# Side-chain replacements in a nanobody against ribosomal protein uL15

A phenylalanine stands out in one loop of this target, its aromatic ring just beyond a short helix that ends in arginine and alanine. The protein is large ribosomal subunit protein uL15 from ray-finned fish (Actinopteri), possibly just one domain of it, and the binder is a 122-residue nanobody.

Target sequence: MRHYHLKRNTLFCPTINLDKLWTLVSEQTRVNYSKKPDGPAPIIDVVRAGFFKVLGKGKLPKQPVIVKAKYFSRRAEEKIKGVGGACVLTA

Starting nanobody: QVQLQESGGGLVQAGGSLRLSCAVSGSVYYIIRMDWYRQAPGKQRELVASLSRTSPPDYADSVKGRFTITRDNAKNTVYLQMNSLKPEDTAVYYCHALGLGDYYDGSLNDYWGQGTQVTVSS

This is the structural model for those sequences.
């Protein structure tokens, strides 16, 4: 089925869901940050990975993460904040 | 179709060095992360080194200070410089890439090479 690939609005706003967020870095990076609960949260800049918007499907590991994106869905923002993270808008 | 081709493996004495290469060819839109994994006989495949566009390089504790991952973005090629090799580094080394397969839907695909044998003799 190709009808959803033909919508031009989706061509200009690549999206990533929360369940894939940590795959943008290695598991070793996630583990390294989990060993430092009092240290700074890692930053994942989804724009550098080719995505503009973060959607809320899936579960995040229960560890803080700072996510940089052009857009966040309300559900994504709630879940990111729910694990102690933050949403940062990128111009 | 996407192909990952490892090269540079072989037999080396303990304390020696090798440089592995992994070239990505075929139709992939954008490579986000390139990694090296290894698998010794009877063991699970483990991450050795990772290089993502979103973070500095990261390494397994067992190879920190001895291995260096670098990338040639123009050629979509990643390298693993392995220094001070030990017999416990003996394994098949696999290249892995995470990439965007289709710009339109942002799908993520994992691509794997067939592996290259590294054998470190004492």
């Amino acid at each position: 089925m190709r009808h959803y690939h033909l919508k031009r609005n989706t061509l200009f706003c690549p999206t990533i869901n929360l369940d894939k967020l940590w795959t943008l870095v290695s598991e070793q990076t996630r583990v390294n940050y989990s060993k430092k609960p009092d240290g700074p949260a890692p930053i994942i800049d989804v724009v550098r990975a080719g995505f503009f918007k973060v959607l809320g499907k899936g579960k995040l590991p229960k560890q803080p993460v700072i996510v940089k994106a052009k857009y966040f869905s309300r559900r994504a923002e709630e879940k990111i904040k729910g694990v102690g993270g933050a949403c940062v808008l990128t111009a | 179709q996407v192909q990952l081709q490892e090269s540079g493996g072989g037999l080396v004495q303990a304390g020696g060095s090798l440089r592995l290469s992994c070239a990505v060819s075929g139709s992939v839109y954008y490579i986000i992360r390139m990694d090296w994994y290894r698998q010794a006989p009877g063991k699970q495949r483990e991450l050795v080194a990772s290089l993502s566009r979103t973070s500095p390089p990261d390494y397994a504790d067992s190879v920190k200070g001895r291995f260096t991952i670098t990338r040639d973005n123009a050629k979509n090629t990643v390298y693993l410089q392995m220094n001070s090799l030990k017999p416990e580094d003996t394994a098949v080394y696999y290249c892995h890439a995470l990439g965007l397969g289709d710009y339109y839907d942002g799908s993520l695909n994992d691509y794997w090479g067939q592996g290259t044998q590294v054998t470190v003799s004492s």

All structures here are computer models, and every effect on binding is predicted by scoring them, not measured. Numbering runs sequentially along each chain rather than following an antibody scheme. Each design is made from, and compared with, the best one so far, called the baseline. Replacements are always in the binder.

## Tyr104 to Asp

This replacement trades an aromatic ring in CDR3 for a short acid. The starting nanobody has no reliable placement on the target, so Tyr104 has no known partners. Predicted affinity falls. The new model is also uncertain, leaving no contacts to explain why.

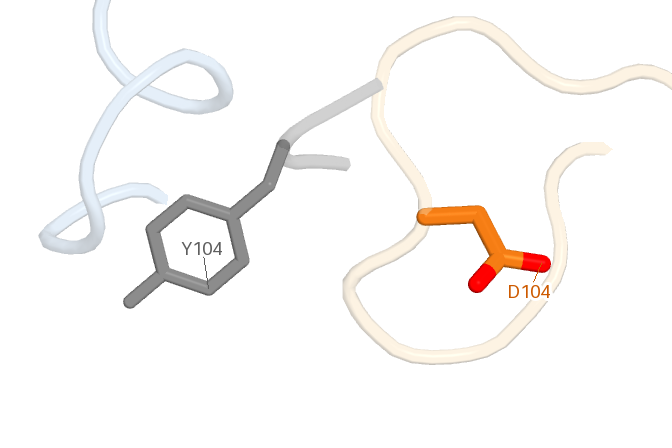
Tyr104 to Asp, with the old binder laid onto the new pose and no target residue near enough to draw; close-ups show the old side chain in gray, the new in orange and the target in blue. The close-ups each come from a single predicted structure, whose polar contacts are dashed; some don't hold up in repeat predictions, and the text doesn't count them.

## Asp58 to Ser

Asp58 in CDR2, its contacts unknown, gives way to a smaller, neutral side chain. The design is inferior by the score. It loses a negative charge without settling on the target.

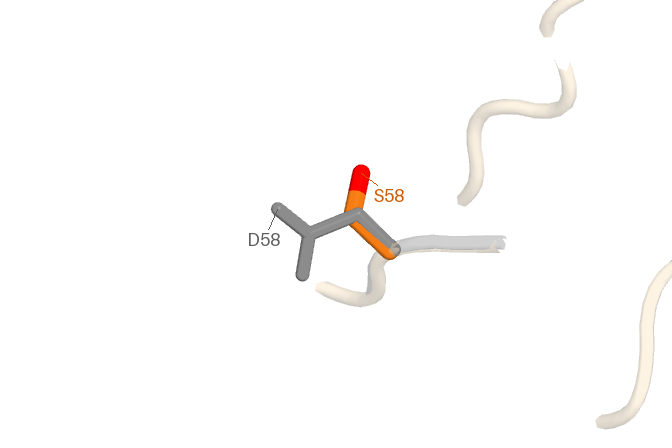
Asp58 to Ser, old binder overlaid on the new pose, with no target residue in drawing range.

## Ser52 to Asn

An amide replaces the hydroxyl of CDR2's Ser52, which has no assignable partner. Predicted binding is weaker, and the pose stays too doubtful to interpret.

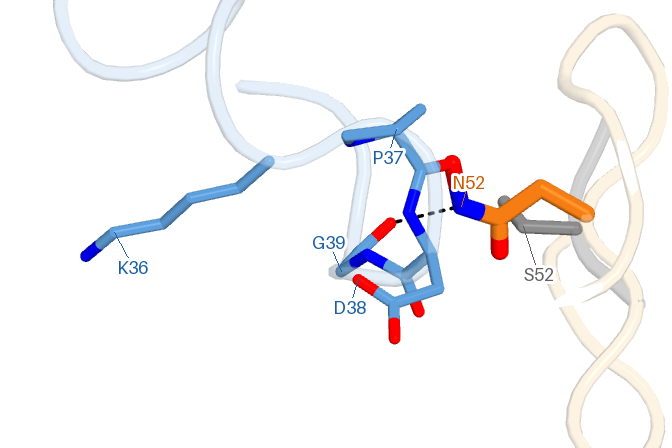
Ser52 to Asn, old binder overlaid on the new pose, with target Lys36, Pro37, Asp38 and Gly39.

## Gly106 to Asp

Here a flexible CDR3 glycine, also without known contacts, gains an acidic side chain. The replacement is computed to be unfavorable. Restricting the loop could be costly, but no dependable model supports that idea.

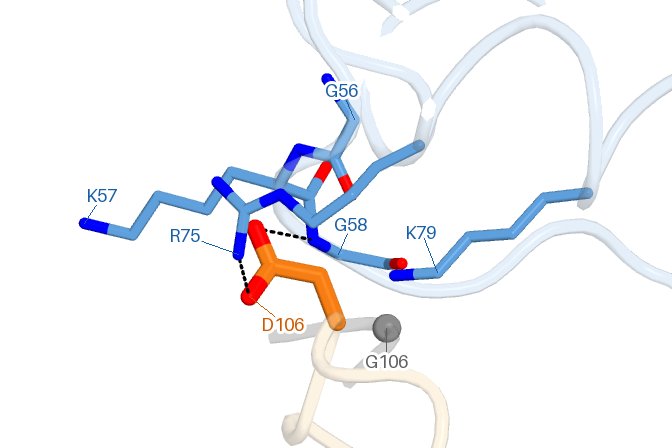
Gly106 to Asp, old binder overlaid on the new pose, with target Lys57, Arg75 and Lys79.

## Ser50 to Gly

Ser50, at the start of CDR2, loses its side chain; what it touches in the baseline is unclear. This is predicted to diminish binding, and the docking remains unresolved.

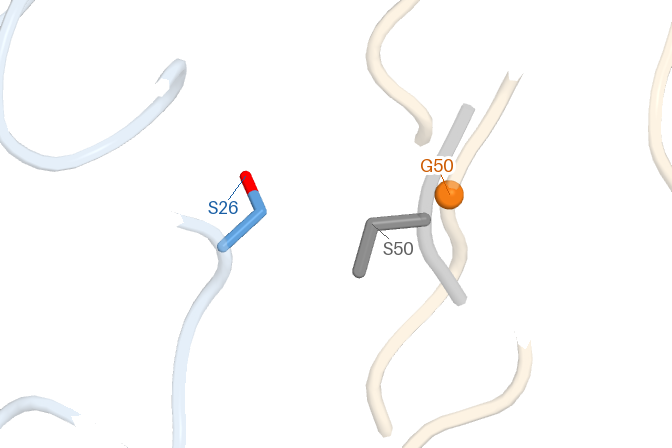
Ser50 to Gly beside target Ser26.

## Tyr30 to Phe and Gly106 to Leu

Tyr30 in CDR1 loses its hydroxyl while Gly106 in CDR3 becomes bulky and hydrophobic. Neither has established partners. Predicted affinity falls for the pair. With no credible pose, their effects cannot be separated.

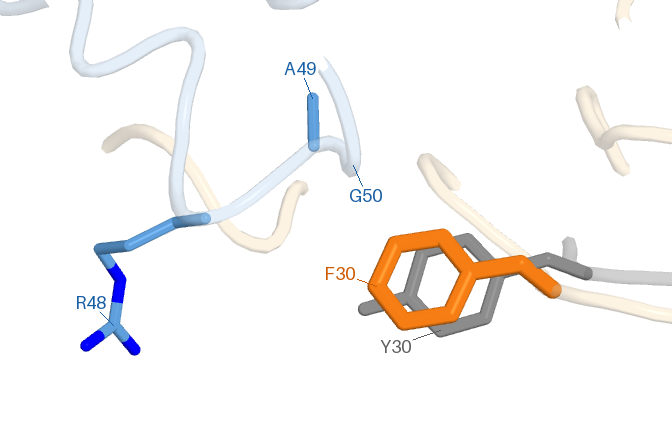
Tyr30 to Phe with target Arg48, Ala49 and Gly50.

## Asp58 to Gln

CDR2's Asp58, still unplaced, becomes a longer, neutral amide. The result is inferior by the score and again lacks a firm pose. Both Ser and Gln remove the charge, so the carboxylate may matter.

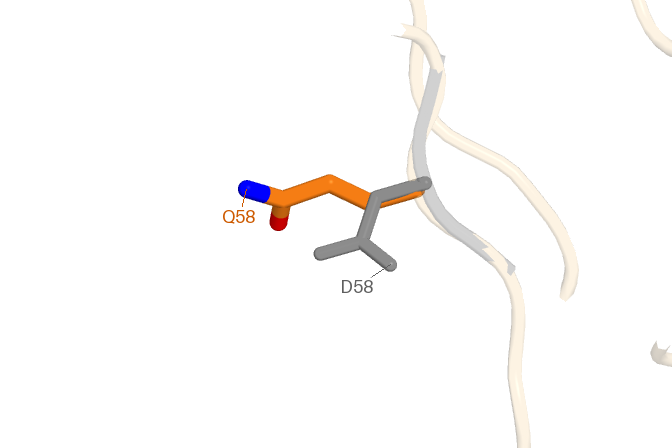
Asp58 to Gln, old binder overlaid on the new pose, with no target residue close enough to show.

## Ile32 to Asn

Ile32 in CDR1, with no defined contacts, goes from hydrophobic to polar. Predicted binding is weaker. Losing nonpolar surface is a possible cause, though the model is too uncertain to tell.

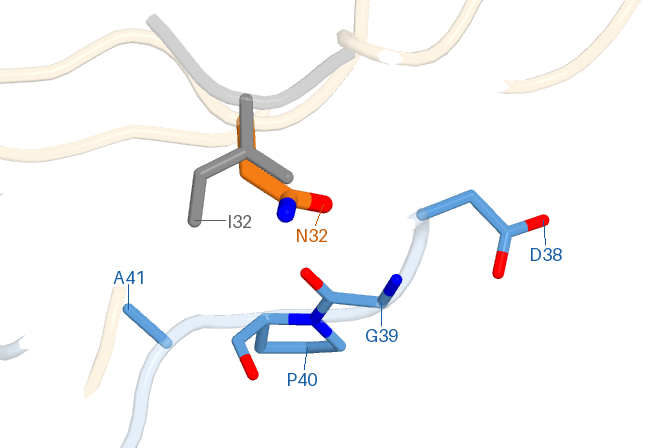
Ile32 to Asn, old binder overlaid on the new pose, with target Asp38, Gly39, Pro40 and Ala41.

## Arg53 to Gln

This replacement shortens and neutralizes CDR2's Arg53, whose partners are undetermined. It is computed to be unfavorable, and no trustworthy interface emerges to explain it.

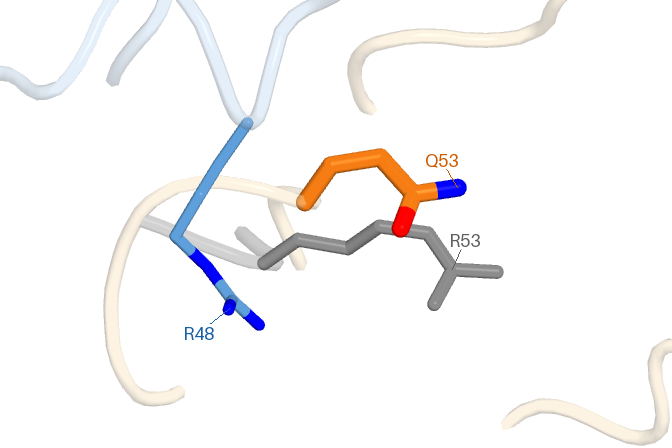
Arg53 to Gln beside target Arg48.

## Leu100 to Gln

A polar amide takes the place of Leu100 in CDR3, another residue without a known contact. Predicted affinity falls. The pose stays ambiguous, so the baseline is still the starting nanobody.

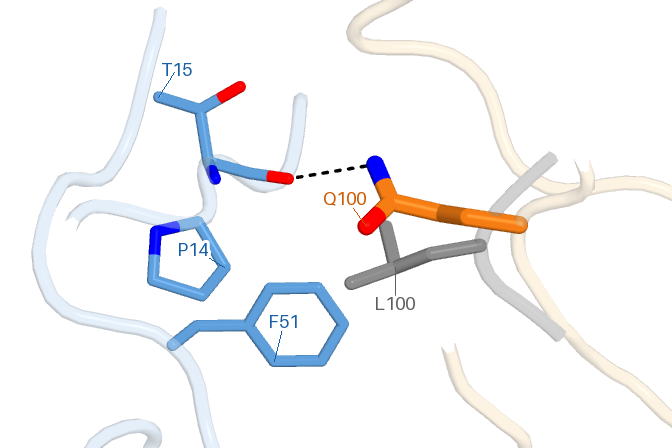
Leu100 to Gln, old binder overlaid on the new pose, with target Pro14, Thr15 and Phe51.

## Thr54 to Val

Thr54 in CDR2 has no assignable contacts, and valine keeps its branched shape while swapping a hydroxyl for a methyl. Predicted binding is far stronger, and this design becomes the baseline.

The nanobody now has a defined pose, with Val54 against target Leu24, Arg48 and Ala49. Leucine, alanine and the hydrocarbon stem of arginine offer a largely nonpolar surface. A hydroxyl buried there would probably give up water without finding a good partner, a penalty that valine avoids.

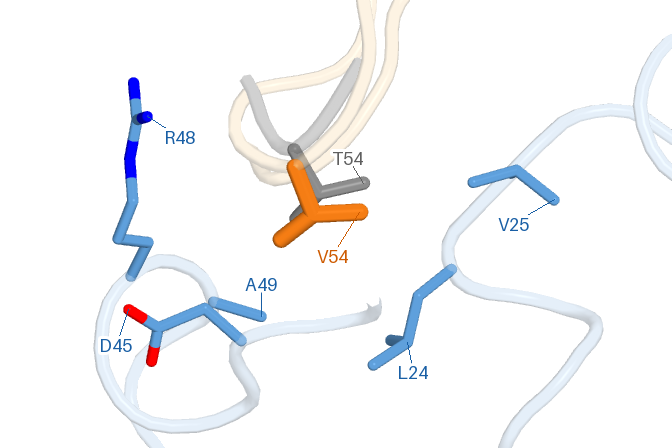
Thr54 to Val with target Leu24, Val25, Asp45, Arg48 and Ala49.

## Ser55 to Leu and Tyr103 to Arg

In the baseline, Ser55 of CDR2 only grazes target Val25, and Tyr103 of CDR3 rests on target Phe12. Replacing both is predicted to boost binding, and both are carried forward.

Leu55 reaches target Val25, Tyr33 and Pro42, whereas Arg103 has no consistent partner. The rest of CDR2 adjusts: binder Val54 trades target Arg48 for Ile44, and binder Arg53 picks up the contact with Arg48. Binder Ser52 and Asp58 lose their hydrogen bonds to the backbone of target Leu24 and Thr29, respectively. Leucine filling a hydrophobic patch is a plausible reason for the gain, but neither replacement is tested alone.

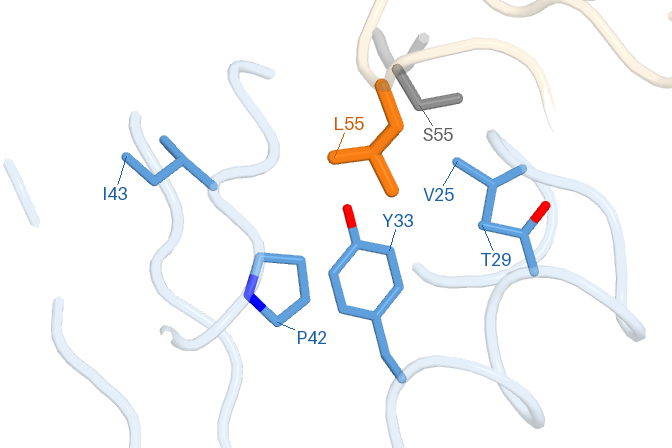
Ser55 to Leu with target Val25, Thr29, Tyr33, Pro42 and Ile43.

## Ile32 to Leu

Binder Ile32 now lies against target Leu24, Ala49 and Phe51, and leucine is its isomer, branched one carbon farther out. Predicted affinity falls sharply.

Leu32 keeps target Ala49 and Phe51 but misses Leu24, and binder Arg53 comes away from target Arg48. Since size and hydrophobicity hardly change, this spot seems sensitive to shape.

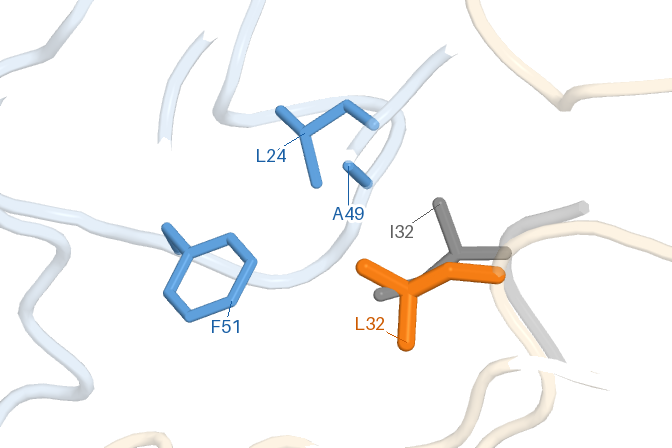
Ile32 to Leu with target Leu24, Ala49 and Phe51.

## Tyr30 to Asn

Binder Tyr30 hydrogen-bonds to the backbone of target Arg48 and lies across Arg48, Ala49 and Gly50. With asparagine there, the design is inferior by the score.

Asn30 holds no lasting contact with the target. It apparently gives up the ring's packing and the hydrogen bond with nothing in return.

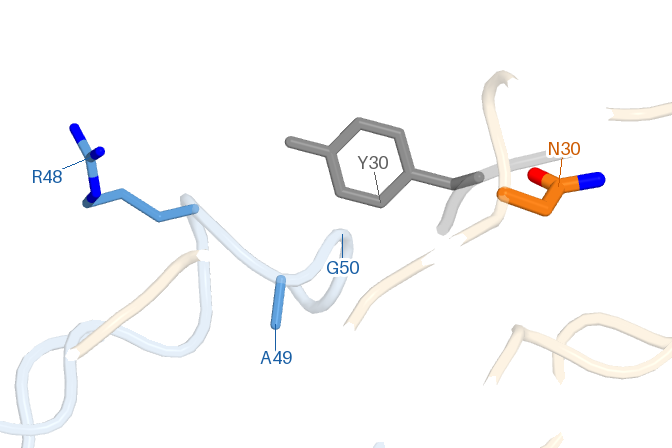
Tyr30 to Asn with target Arg48, Ala49 and Gly50.

## Tyr30 to Arg and Leu55 to Arg

Arginines replace binder Tyr30, which covers target Arg48 to Gly50, and binder Leu55, which meets target Val25, Tyr33 and Pro42. The combination is computed to be highly unfavorable.

The model loses its reliable pose. A positive charge near target Arg48 could be repelled, and one in the hydrophobic patch would be poorly solvated. Either or both may be responsible.

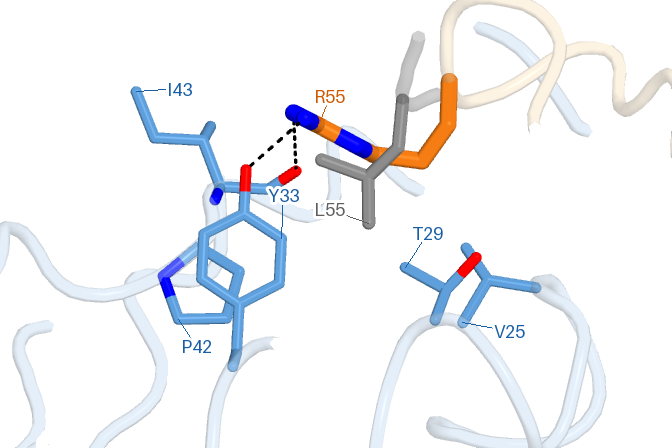
Leu55 to Arg with target Val25, Thr29, Tyr33, Pro42 and Ile43.

## Leu98 to Pro

Leu98, near the base of CDR3, makes only glancing contact with target Thr23 and Leu24. Proline here is predicted to diminish binding greatly.

No dependable pose survives, which such light contacts hardly explain. Proline lacks a backbone NH and restricts the chain, so it may distort the stretch that supports CDR3.

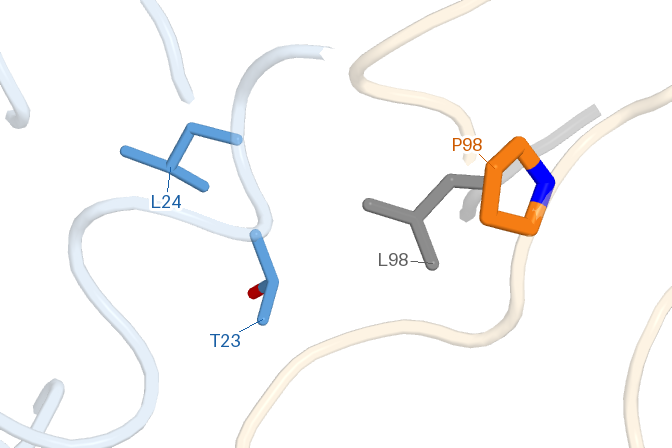
Leu98 to Pro with target Thr23 and Leu24.

## Ile32 to Pro

This replacement puts a compact ring into CDR1, where Ile32 touches target Leu24, Ala49 and Phe51. Predicted affinity rises, and Pro32 joins the baseline.

Proline keeps target Leu24 and Ala49 while releasing Phe51. Elsewhere, binder Asp58 settles against target Gln28 and regains its hydrogen bond to the Thr29 backbone, and binder Arg103 meets target Phe12. A compact nonpolar residue may let the whole nanobody seat better. That would fit polar Asn faring poorly here, and also Leu, which loses target Leu24.

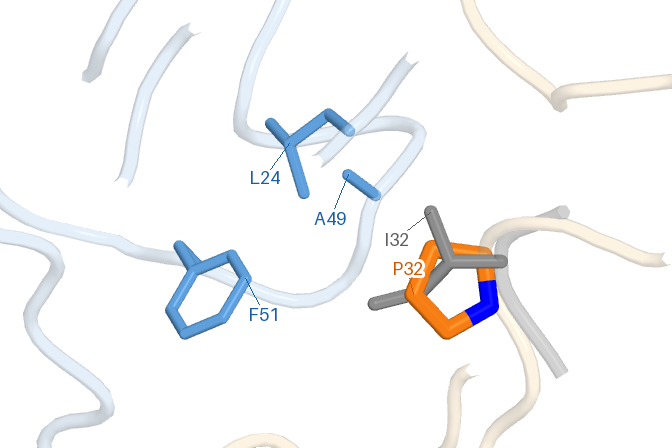
Ile32 to Pro with target Leu24, Ala49 and Phe51.

## Leu55 to Asn and Leu108 to Ile

Binder Leu55 sits on target Val25, Tyr33 and Pro42, and Leu108 in CDR3 leans on target Phe51. The first turns polar and the second changes its branching. Predicted binding is much weaker.

The pose becomes uncertain again. Asparagine seems a poor match for the hydrophobic patch, but isoleucine could also upset the fit against target Phe51, so the cause stays open.

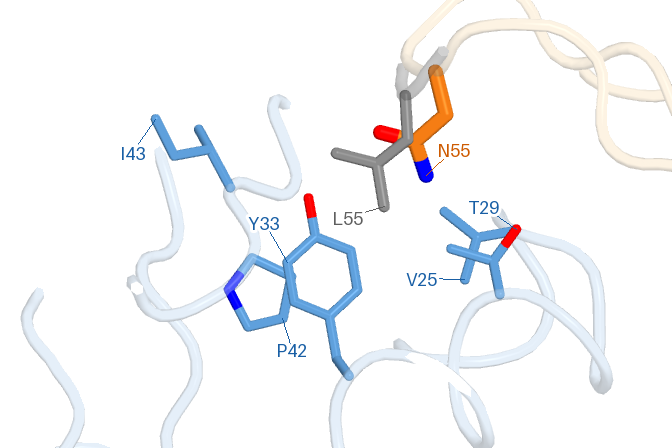
Leu55 to Asn with target Val25, Thr29, Tyr33, Pro42 and Ile43.

## Tyr30 to Ser

A small hydroxyl side chain replaces binder Tyr30, which spans target Arg48, Ala49 and Gly50 and hydrogen-bonds to the Arg48 backbone. The design is superior by the score and becomes the baseline.

Ser30 hydrogen-bonds to the backbone of target Ala49, and neighboring binder Tyr29 gains contact with target Gly50. Serine may be short enough to let CDR1 approach while still bonding to the main chain, which Asn30 does not do. Asn was tried before Pro32 was in place, however, so the comparison is imperfect.

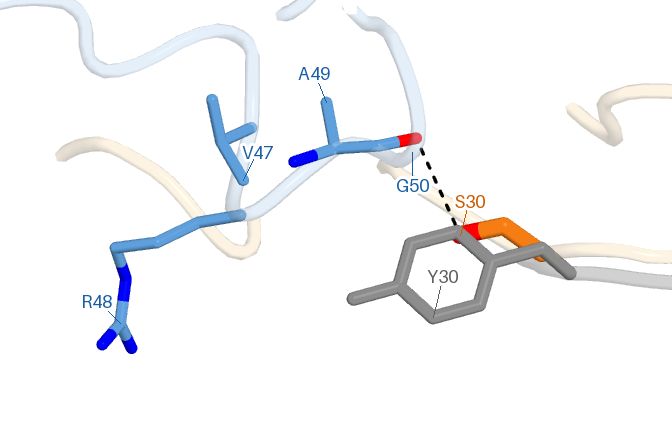
Tyr30 to Ser with target Val47, Arg48, Ala49 and Gly50.

## The resulting nanobody

The best design overall combines Tyr30 to Ser, Ile32 to Pro, Thr54 to Val, Ser55 to Leu and Tyr103 to Arg. Its predicted binding is far stronger than that of the starting nanobody, and its interface is modelled with confidence.

Final sequence: QVQLQESGGGLVQAGGSLRLSCAVSGSVYSIPRMDWYRQAPGKQRELVASLSRVLPPDYADSVKGRFTITRDNAKNTVYLQMNSLKPEDTAVYYCHALGLGDRYDGSLNDYWGQGTQVTVSS

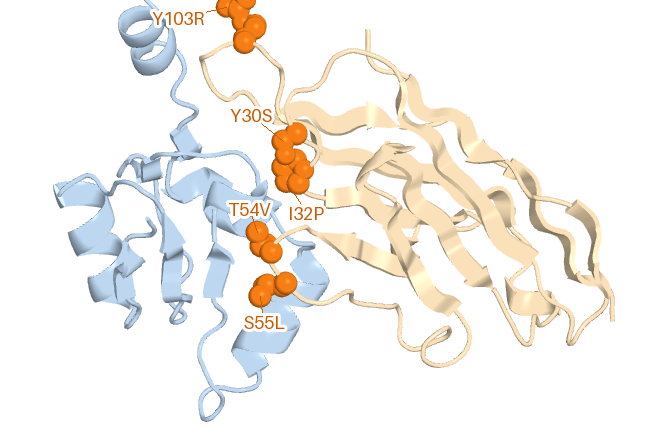
The final complex, with the target in pale blue, the binder in pale orange and the side chains that differ from the start as orange spheres.

## What this target wants from a binder

The predictions favor nonpolar side chains at binder positions 54 and 55. Val54, the clearest single gain, ends up against target Ile44, while Leu55 covers target Val25, Tyr33 and Pro42. In CDR1 they favor compact residues: Pro32 on target Leu24 and Ala49, and Ser30 bonded to the Ala49 backbone.

Further hydrophobic contacts come from binder Leu100 and Leu108 on target Phe51, and from binder Tyr29 on target Phe12 and Gly50. Binder Arg103 has no steady contact in the final model, and its own value is unknown.

Polar groups complete the interface. Binder Asp58 hydrogen-bonds to target Gln28, Thr29 and Asn32, and the backbone of binder Tyr59 also bonds to Gln28. Binder Arg33 bonds to the backbone of target Thr23, and binder Arg53 uses its own backbone to bond to target Arg48.

In the binder, the predictions argue against Thr at 54, Leu at 32, Asn at 30 and Pro at 98. Arg or Asn at 55 also looks risky, though each is seen only in a pair. More tentatively, since those designs lack reliable poses, they favor leaving Ser52, Arg53, Asp58 and Leu100 unchanged.